# Redesigning a three-helix minibinder against a Paenibacillus DNA topoisomerase

The target is a DNA topoisomerase (ATP-hydrolyzing) from Paenibacillus; the sequence used may be one domain of it.

Target sequence: MTQDNRNQYDPHTLVWALLDNSILEHQAGYCTEVDIYLHSGTMVTLSDNGRGIPVSGELNVQTVLTGNAGSDLSSSSLTNGNTGISAAAVNALSHRLFVEIRREGTIYRQDYMDGIPQSGVIPIGSTKETGTSVTLEVEADRFNQPFDRNRLEKGALELTKGYPGLKVQVHSSRSY

Starting binder, 64 residues: MTEIEKKIIKVEELIEEAKKHPNYKKEKELIDGPINYFEILVEKGKARVASLLTLIYFFKNFLS

Computed backbone of the complex, before any changes:
Amino acid sequence: MTQDNRNQYDPHTLVWALLDNSILEHQAGYCTEVDIYLHSGTMVTLSDNGRGIPVSGELNVQTVLTGNAGSDLSSSSLTNGNTGISAAAVNALSHRLFVEIRREGTIYRQDYMDGIPQSGVIPIGSTKETGTSVTLEVEADRFNQPFDRNRLEKGALELTKGYPGLKVQVHSSRSY
Amino acid sequence: MTEIEKKIIKVEELIEEAKKHPNYKKEKELIDGPINYFEILVEKGKARVASLLTLIYFFKNFLS
């Protein structure tokens, strides 16, 4: 079976790949906050207050998340960071991925299952805020452990300690 | 009542409808995550228009 040799991955690596994009946005002079919400052992949201991923044009949220940005000269820099895992790889490894984009006064949503878009980019409302929020759900049997609050806090702080202007927080309810 | 408070109430109503929906039990893992996310947002004072509209969109899709 082609997929069984990858069940040893640490799922927190997916979160670090998303965090890398927020760090790049911070280095570009935007994004001052990242919030990581631990929904369960299989589901997290990472939210930033950057510019919001473009929803149209050659370099856009769908081309980035599906790996079809390869013809764009700058696309590879958006998908690499401390982890070496692209946003497209994060998407492909996630059972479900939901993106919320706040950009130019509008809130957009797009849903993915196993890396495949389930919709176009849909406008769902208005906002004065900017940023990107990504929710991912993983299948537990594809990874070596559940999402863990202490692991998330420790890793997020370690990755962002060189960026004092970037505030990162991990949130969970109850016993997490 | 504020716009945020109205949307929080709307999400609460949709969650109650979702828990009563005949497909809830077989979709439980998919539905409980967004419910927990909503609870965290409210508890931490992090509920914003965008996150609440995203939740409304999600639950309406499930219920439709």

Every structure, contact and binding effect described here was computed; none was measured in an experiment.

## Helix 2 and the loop that follows it

The first mutation was Lys44→Thr, near the end of the binder's helix 2. In the starting design, Lys44 only grazed the target's His171 and Ser172. The mutant is computed to be favorable, and it became the current lead. Thr44 settled against His171, while the slight contact with Ser172 was gone. A likely reason is size and charge: a short, neutral side chain may rest against His171 more easily than a long, charged lysine.

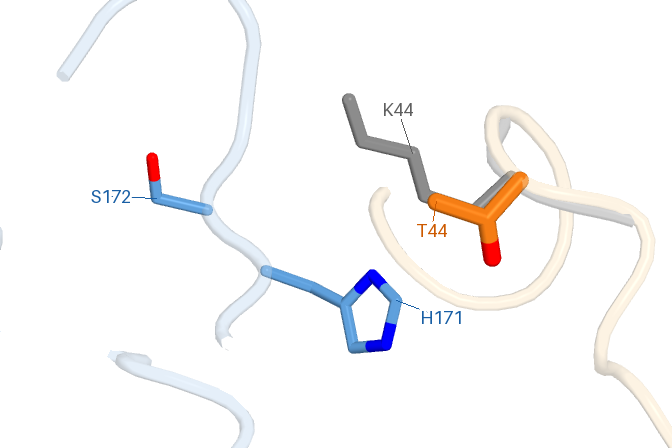
Close-up of Lys44→Thr beside the target's His171 and Ser172, with the old side chain in gray, the new one in orange and the target's residues in blue. Dashes in these pictures mark polar contacts in a single prediction; only those that persist from model to model count as bonds in the text.

The next mutant paired Leu30→Met in helix 2 with Lys46→Thr in the loop between helices 2 and 3. Leu30 lay against the target's Arg96. Lys46 formed a salt bridge with Asp35 and also touched the target's Tyr37. Together the two mutations are predicted to be strongly deleterious, and the current lead was kept. Met30 still met Arg96, and Thr46 made a hydrogen bond to the target's Tyr37, but the salt bridge was lost. The whole binder also shifted, and its Phe58 came away from the target's Phe98. That wider movement may matter more than either local swap, and the pair does not show which mutation caused it.

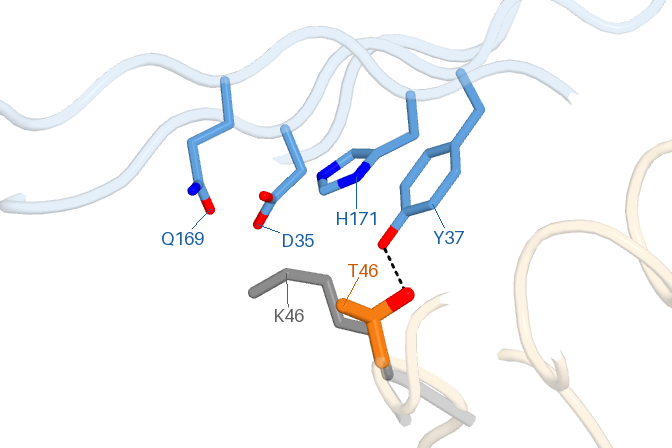
Close-up of Lys46→Thr with the target's Asp35, Tyr37, Gln169 and His171.

## Phe58 and Ile40 at the two ends of the contact surface

Phe58→Leu changed a residue of helix 3 whose aromatic ring rested on the target's Phe98. Predicted affinity is far lower, so the current lead stayed in place. Leu58 made only slight contact with Phe98 and Arg109. Leucine is nonpolar too, but smaller and without a ring, so the loss of an aromatic partner for Phe98 is the probable cause.

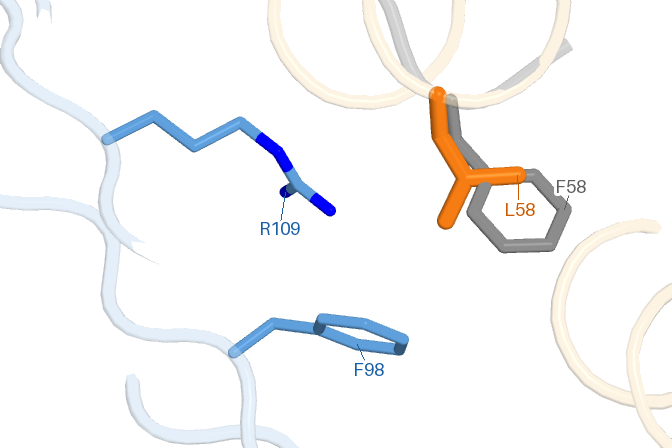
Close-up of Phe58→Leu with the target's Phe98 and Arg109.

Ile40→Leu was a subtler exchange in helix 2. Ile40 sat among the target's Tyr37, His171, Ser172 and Ser173. Despite the close similarity of the two side chains, this mutant is computed to be very unfavorable, and the current lead did not change. Leu40 kept Tyr37, Ser172 and Ser173 but lost His171. The two residues have the same size and polarity and differ only in branching, so shape may be the issue, although one lost contact hardly accounts for so large a drop.

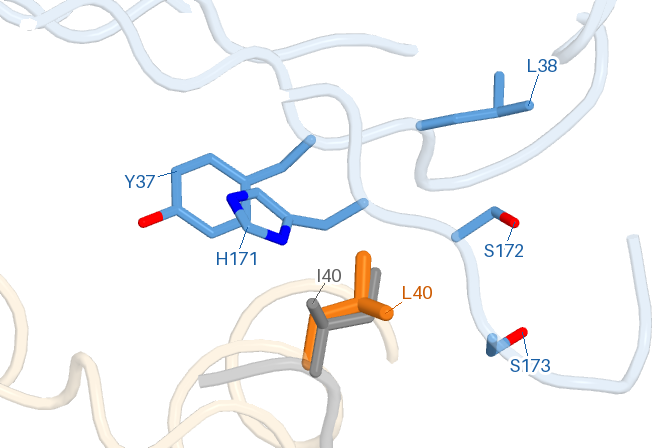
Close-up of Ile40→Leu with the target's Tyr37, Leu38, His171, Ser172 and Ser173.

## Glu43 near Arg174, and Ala50 on helix 3

Another mutant combined Glu43→Trp in helix 2 with Ala50→Leu in helix 3. The side chain of Glu43 hydrogen-bonded to the backbone of the target's Arg174 and lay against that residue. Ala50 sat between the target's Arg102 and Ile107. The pair is predicted to be highly deleterious and was not carried forward. The model could not place the mutant on the target with any confidence, so there are no new contacts to interpret. Both side chains became much bulkier, and crowding is a reasonable suspicion, but the two effects cannot be separated.

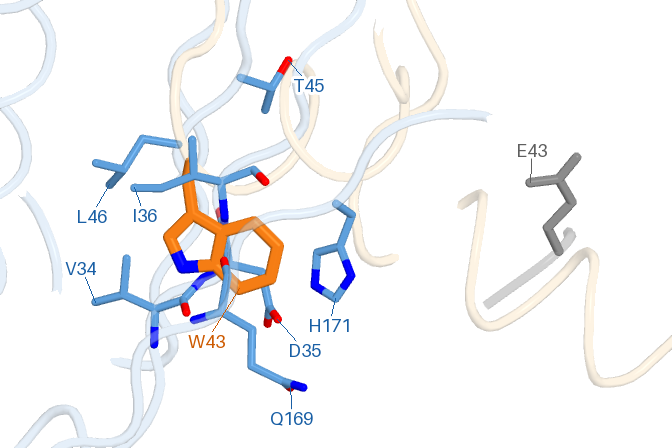
Close-up of Glu43→Trp, laid onto the earlier design's pose, with target residues including Asp35, Thr45, Gln169 and His171.

Ala50→Asn then tested position 50 alone, replacing the small alanine at Arg102 and Ile107 with a somewhat larger, polar residue. Predicted affinity is again far lower, and the current lead stood. No trustworthy arrangement emerged for this mutant either. The added size and polarity beside Ile107 may both have been unwelcome. Since this was a single mutation, the predicted loss belongs to position 50 itself, at least in this version of the binder.

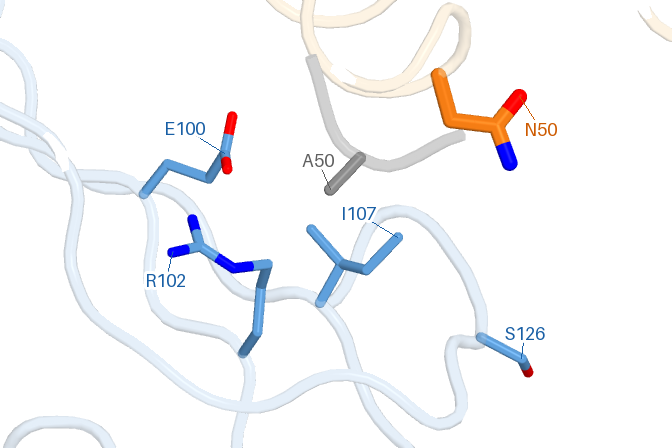
Close-up of Ala50→Asn, laid onto the earlier design's pose, with the target's Glu100, Arg102, Ile107 and Ser126.

Glu43→Leu and Ala50→Ile came together next. The residues replaced were the same two: Glu43, bonded to the backbone of Arg174, and Ala50, set against Arg102 and Ile107. This mutant too is computed to be very unfavorable, leaving the current lead as it was. The complex could not be modelled reliably. Isoleucine is nonpolar like alanine but considerably larger, which would fit a shortage of room at position 50. The simultaneous loss of the charged Glu43 keeps that from being certain.

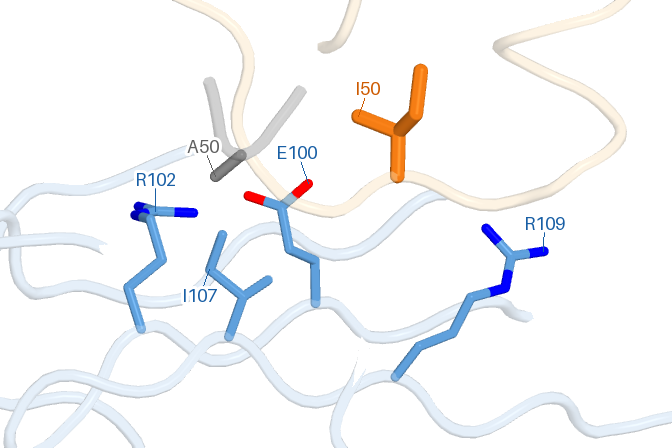
Close-up of Ala50→Ile, laid onto the earlier design's pose, with the target's Glu100, Arg102, Ile107 and Arg109.

## Around the target's Tyr37, Phe98 and Glu129

Leu41→Val in helix 2 was joined with Lys46→Tyr in the loop. Leu41 lay on the target's Tyr37, and Lys46 touched that same tyrosine while holding its salt bridge to Asp35. The double mutant is predicted to be severely deleterious, and the current lead remained. Its position on the target was too uncertain to read contacts from. Tyrosine cannot supply lysine's positive charge opposite Asp35, which may have contributed, but the pairing leaves the share of each mutation unknown.

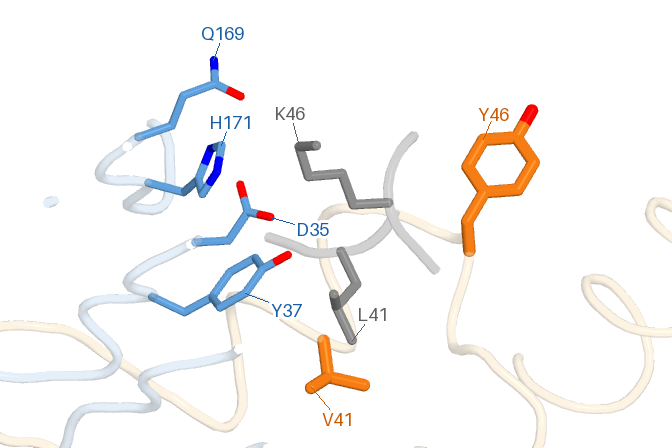
Close-up of Leu41→Val and Lys46→Tyr, laid onto the earlier design's pose, with the target's Asp35, Tyr37, Gln169 and His171.

The following mutant carried Ile40→Pro in helix 2 and Phe58→Trp in helix 3. Ile40 held its place among Tyr37, His171, Ser172 and Ser173 of the target, and Phe58 held its own against Phe98. Predicted affinity is much lower, so neither mutation was kept. Once more the model gave no dependable placement. Proline tends to disrupt a helix, which makes it a likely source of trouble at position 40. Whether Trp58 would be tolerated alone cannot be told from this pair.

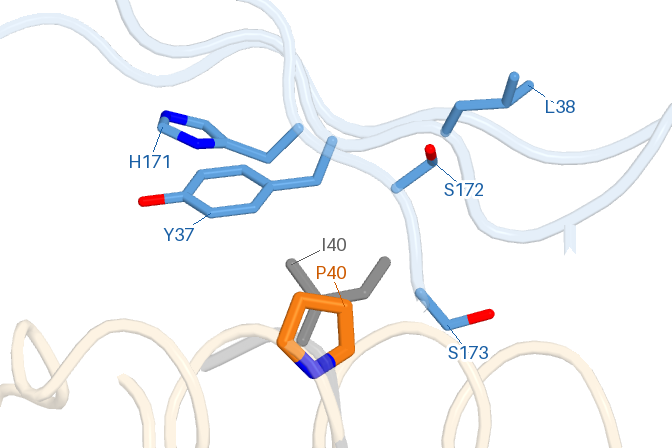
Close-up of Ile40→Pro, laid onto the earlier design's pose, with the target's Tyr37, Leu38, His171, Ser172 and Ser173.

Arg48→Leu, in the loop, was made with Ser51→Asn, at the start of helix 3. Arg48 formed a salt bridge with the target's Glu129, while Ser51 had only slight contact with Glu100. The combination is computed to be very unfavorable, and the current lead held. The binder's placement was unresolved, so no replacement contacts can be cited. Leucine has no charge with which to answer Glu129, and that is the more obvious loss, though not one this mutant isolates.

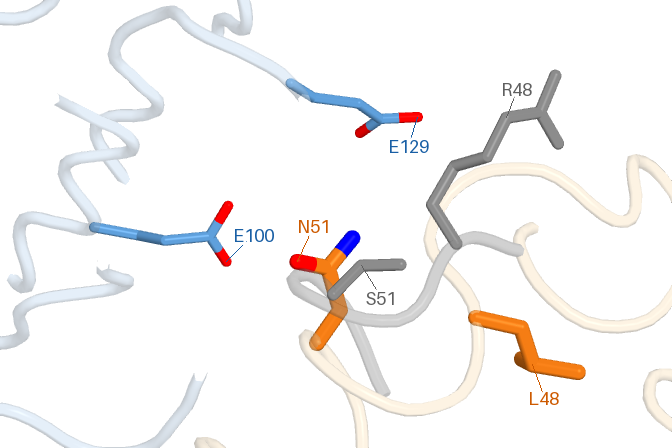
Close-up of Arg48→Leu and Ser51→Asn, laid onto the earlier design's pose, with the target's Glu100 and Glu129.

## Between the target's Met43 and Glu100

Pro34→Met in helix 2 and Thr54→Ser in helix 3 were introduced together. Pro34 sat on the target's Met43. Thr54 hydrogen-bonded to Glu100 and lay against Arg109. The pair is predicted to be beneficial, and this mutant became the current lead. Met34 touched both Met43 and Phe98, and Ser54 kept the bond to Glu100 without the Arg109 contact. Elsewhere, the binder's Glu27 gained a salt bridge with Arg96 and Leu30 reached Met43, while Tyr57 let go of Ile124. The longer nonpolar side chain at 34 offers a plausible reason, but the gain belongs to the pair.

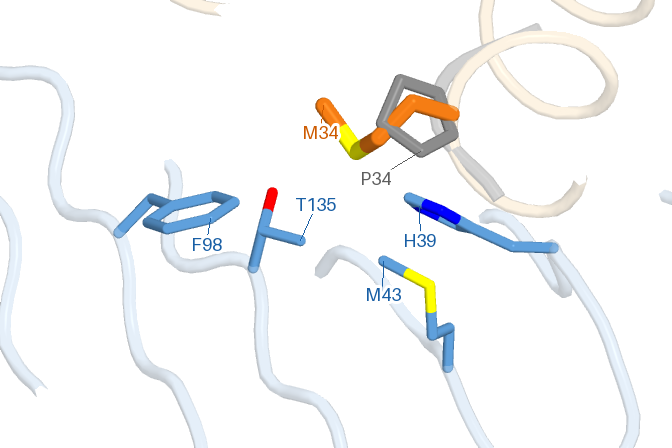
Close-up of Pro34→Met with the target's His39, Met43, Phe98 and Thr135.

On this new lead, Ala50→Asn returned, now accompanied by Ser54→Tyr. Ala50 still lay against Arg102 and Ile107, and Ser54 hydrogen-bonded to Glu100. This mutant is computed to be unfavorable, and the current lead was retained. Here the model did place the binder: Asn50 kept Arg102 and Ile107 and took up a hydrogen bond to Glu100, while Tyr54 spread over Glu100, Arg109 and Ile124. In exchange, Met34 lost Phe98, Arg48 lost its packing on Glu129, and Leu53 lost Ile124. The bulk of Tyr54 may have displaced these neighbors, so new local contacts did not amount to a better predicted interface.

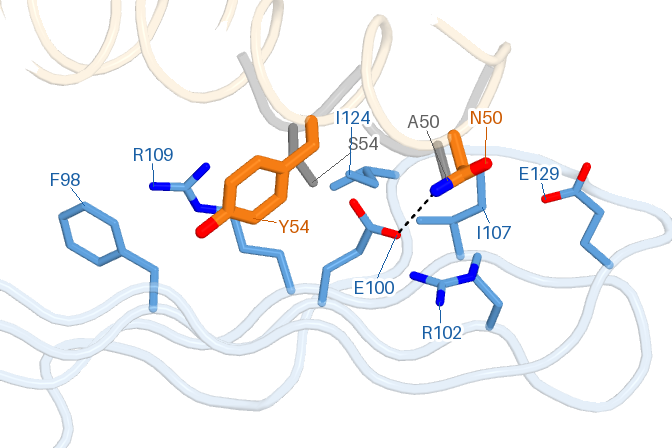
Close-up of Ala50→Asn and Ser54→Tyr with target residues including Glu100, Arg102, Ile107, Arg109 and Ile124.

## The loop at Asp35 and helix 3 at Ile124

Lys46→Asn tested the loop lysine by itself. In the current lead, Lys46 bridged to Asp35 and also touched the target's Tyr37 and His171. The mutation is predicted to be neutral, and the lead was unchanged. Asn46 lost the salt bridge but hydrogen-bonded to the target's Tyr37, and the binder's Tyr57 regained Ile124. These new contacts may offset the lost charge pairing, which therefore does not look indispensable.

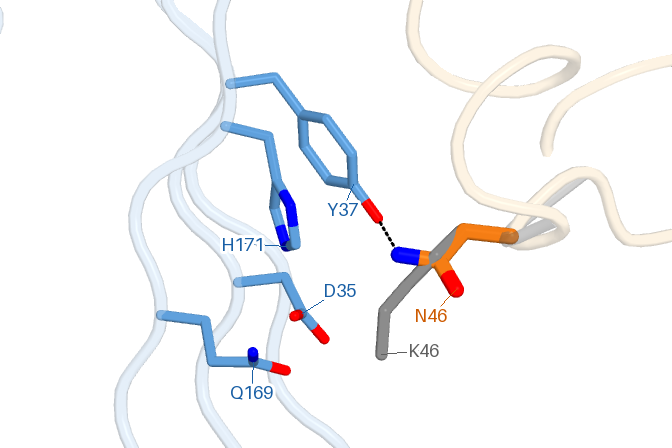
Close-up of Lys46→Asn with the target's Asp35, Tyr37, Gln169 and His171.

Leu53→Tyr altered a helix 3 residue resting on the target's Ile124. Predicted affinity is essentially unchanged, and the mutation was not carried forward. Tyr53 touched Ile107 and Gly125 as well as Ile124, and Tyr57 also met Ile124. The larger ring reached more of the surface, yet the added contacts brought no predicted gain, for reasons the model does not reveal.

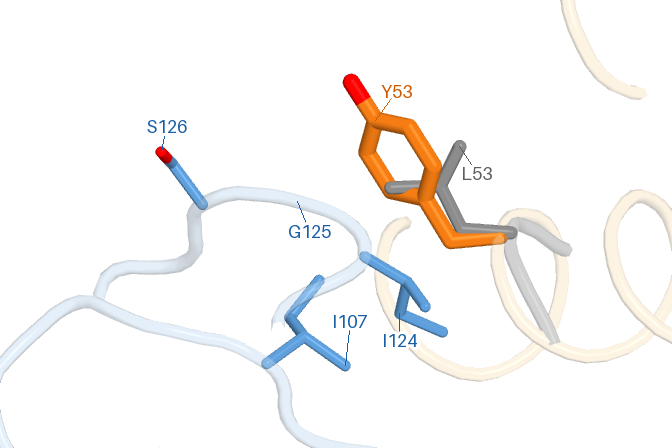
Close-up of Leu53→Tyr with the target's Ile107, Ile124, Gly125 and Ser126.

## Helix 2 across the target's strands

Leu41→Ile changed the branching of a side chain lying on the target's Tyr37. It is computed to be neither favorable nor unfavorable, and the lead stayed the same. Ile41 kept the contact with Tyr37. Similar size and the same nonpolar character probably explain why so little changed.

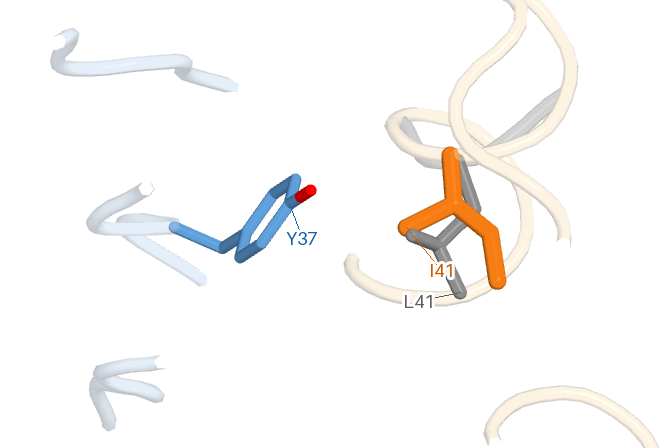
Close-up of Leu41→Ile with the target's Tyr37.

Glu29→Asp shortened an acidic side chain that sat uncomfortably near the target's Glu137, negative charge facing negative charge. The mutant is predicted to be neutral and did not replace the lead. Asp29 had only slight contact with Met43 and Glu137. The shorter residue still carries the same charge, so any relief from repulsion was probably small.

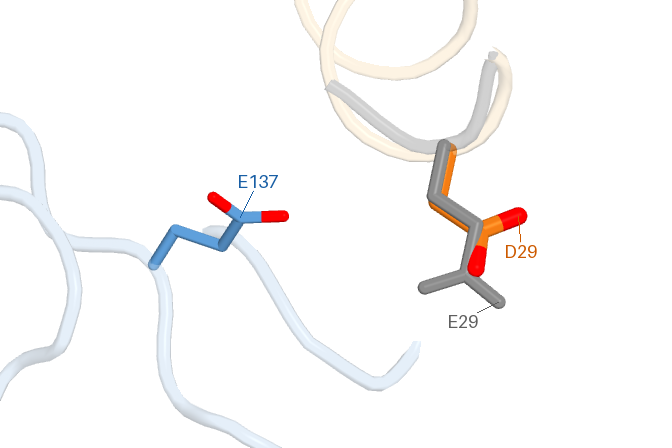
Close-up of Glu29→Asp with the target's Glu137.

Leu30→Phe in helix 2 was combined with Phe58→His in helix 3. Leu30 touched the target's Met43 and Arg96, and Phe58 lay on Phe98. Predicted affinity is about the same, so the lead was not replaced. Phe30 held Met43 and Arg96 and extended to Phe98 and Glu137, whereas His58 made only faint contact with Phe98 and Arg109. The new aromatic ring at 30 may have made up for the one removed at 58, though the pair cannot prove such a trade.

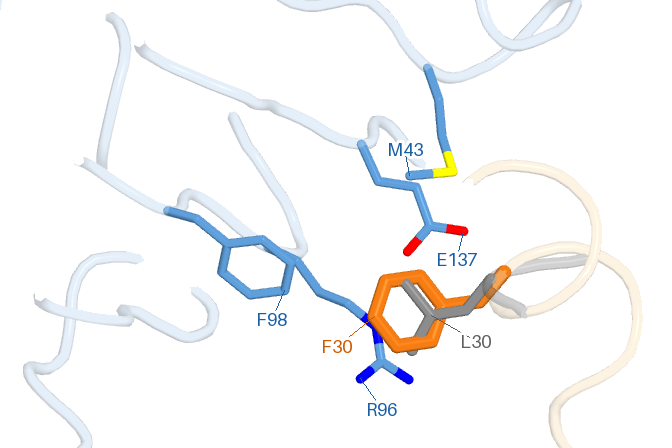
Close-up of Leu30→Phe with the target's Met43, Arg96, Phe98 and Glu137.

Tyr37→Phe in helix 2 was paired with Ser51→Asn in helix 3. The binder's Tyr37 lay across the target's own Tyr37, His39 and Thr45; Ser51 was marginal, near Glu100. The double mutant is computed to be neutral, and the lead was kept. Phe37 preserved all three contacts, and Asn51 was as marginal as the serine had been. The aromatic ring, more than the hydroxyl, probably does the work at position 37.

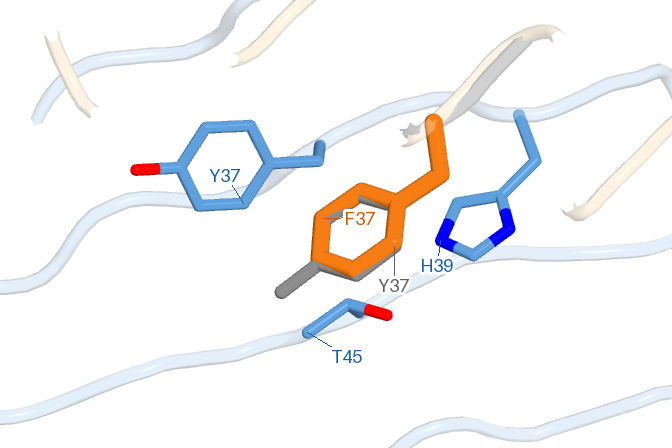
Close-up of Tyr37→Phe with the target's Tyr37, His39 and Thr45.

Glu27→Asp shortened the helix 2 residue that formed a salt bridge with the target's Arg96. This mutation, too, is predicted to be neutral, and it was not adopted. Asp27 had no steady contact with the target, probably because its side chain is shorter. The salt bridge therefore seems to add little to predicted affinity.

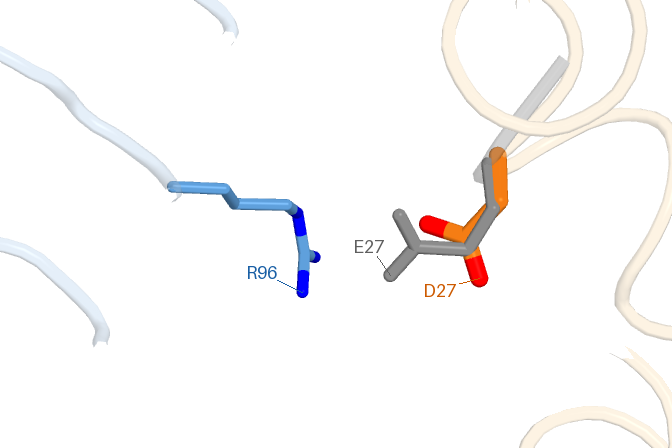
Close-up of Glu27→Asp with the target's Arg96.

## The best design

The best design overall was the lead carrying Lys44→Thr, Pro34→Met and Thr54→Ser. Its predicted affinity is far higher than that of the starting binder, and its modelled interface is confident.

Best binder: MTEIEKKIIKVEELIEEAKKHPNYKKEKELIDGMINYFEILVETGKARVASLLSLIYFFKNFLS

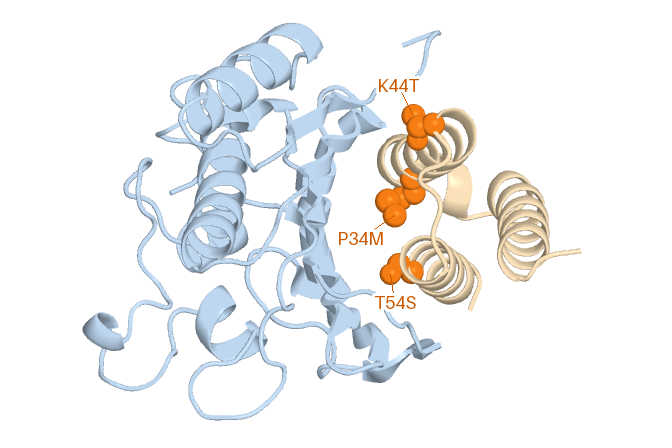
The whole final complex, with the target in pale blue, the binder in pale orange and the side chains that differ from the start shown as orange spheres.

## What this target wants from a binder

The predictions favor a mostly nonpolar helix 2 laid across the target's strands. Position 40 appears to need isoleucine specifically: leucine alone was much worse, and proline failed in a pair. Position 41 accepts leucine or isoleucine against the target's Tyr37, and position 37 wants an aromatic ring, with or without a hydroxyl. A long nonpolar residue at 34, near Met43 and Phe98, is favored, but only as part of a pair with Ser54. At 44, a small, neutral threonine beside His171 is preferred to lysine.

On helix 3, position 50 calls for a small residue. Asparagine alone was strongly unfavorable in the early lead, and every larger residue tried there, in whatever company, came out worse. Phe98 wants an aromatic partner, best supplied by Phe58; leucine there was costly, while histidine was tolerated only alongside Phe30. A small serine at 54 can keep the hydrogen bond to Glu100, and tyrosine there, paired with Asn50, did not help.

Charge matters less evenly. Lys46 pairs with Asp35, yet asparagine did as well. The Glu27 bridge to Arg96 also seems dispensable. Arg48 opposite Glu129 and Glu43 at Arg174 are prudent to keep, since mutants lacking them fared badly, but always with a second mutation present. The predictions thus advise against bulk at 50, reshaping at 40 and loss of the ring at 58 without a replacement nearby.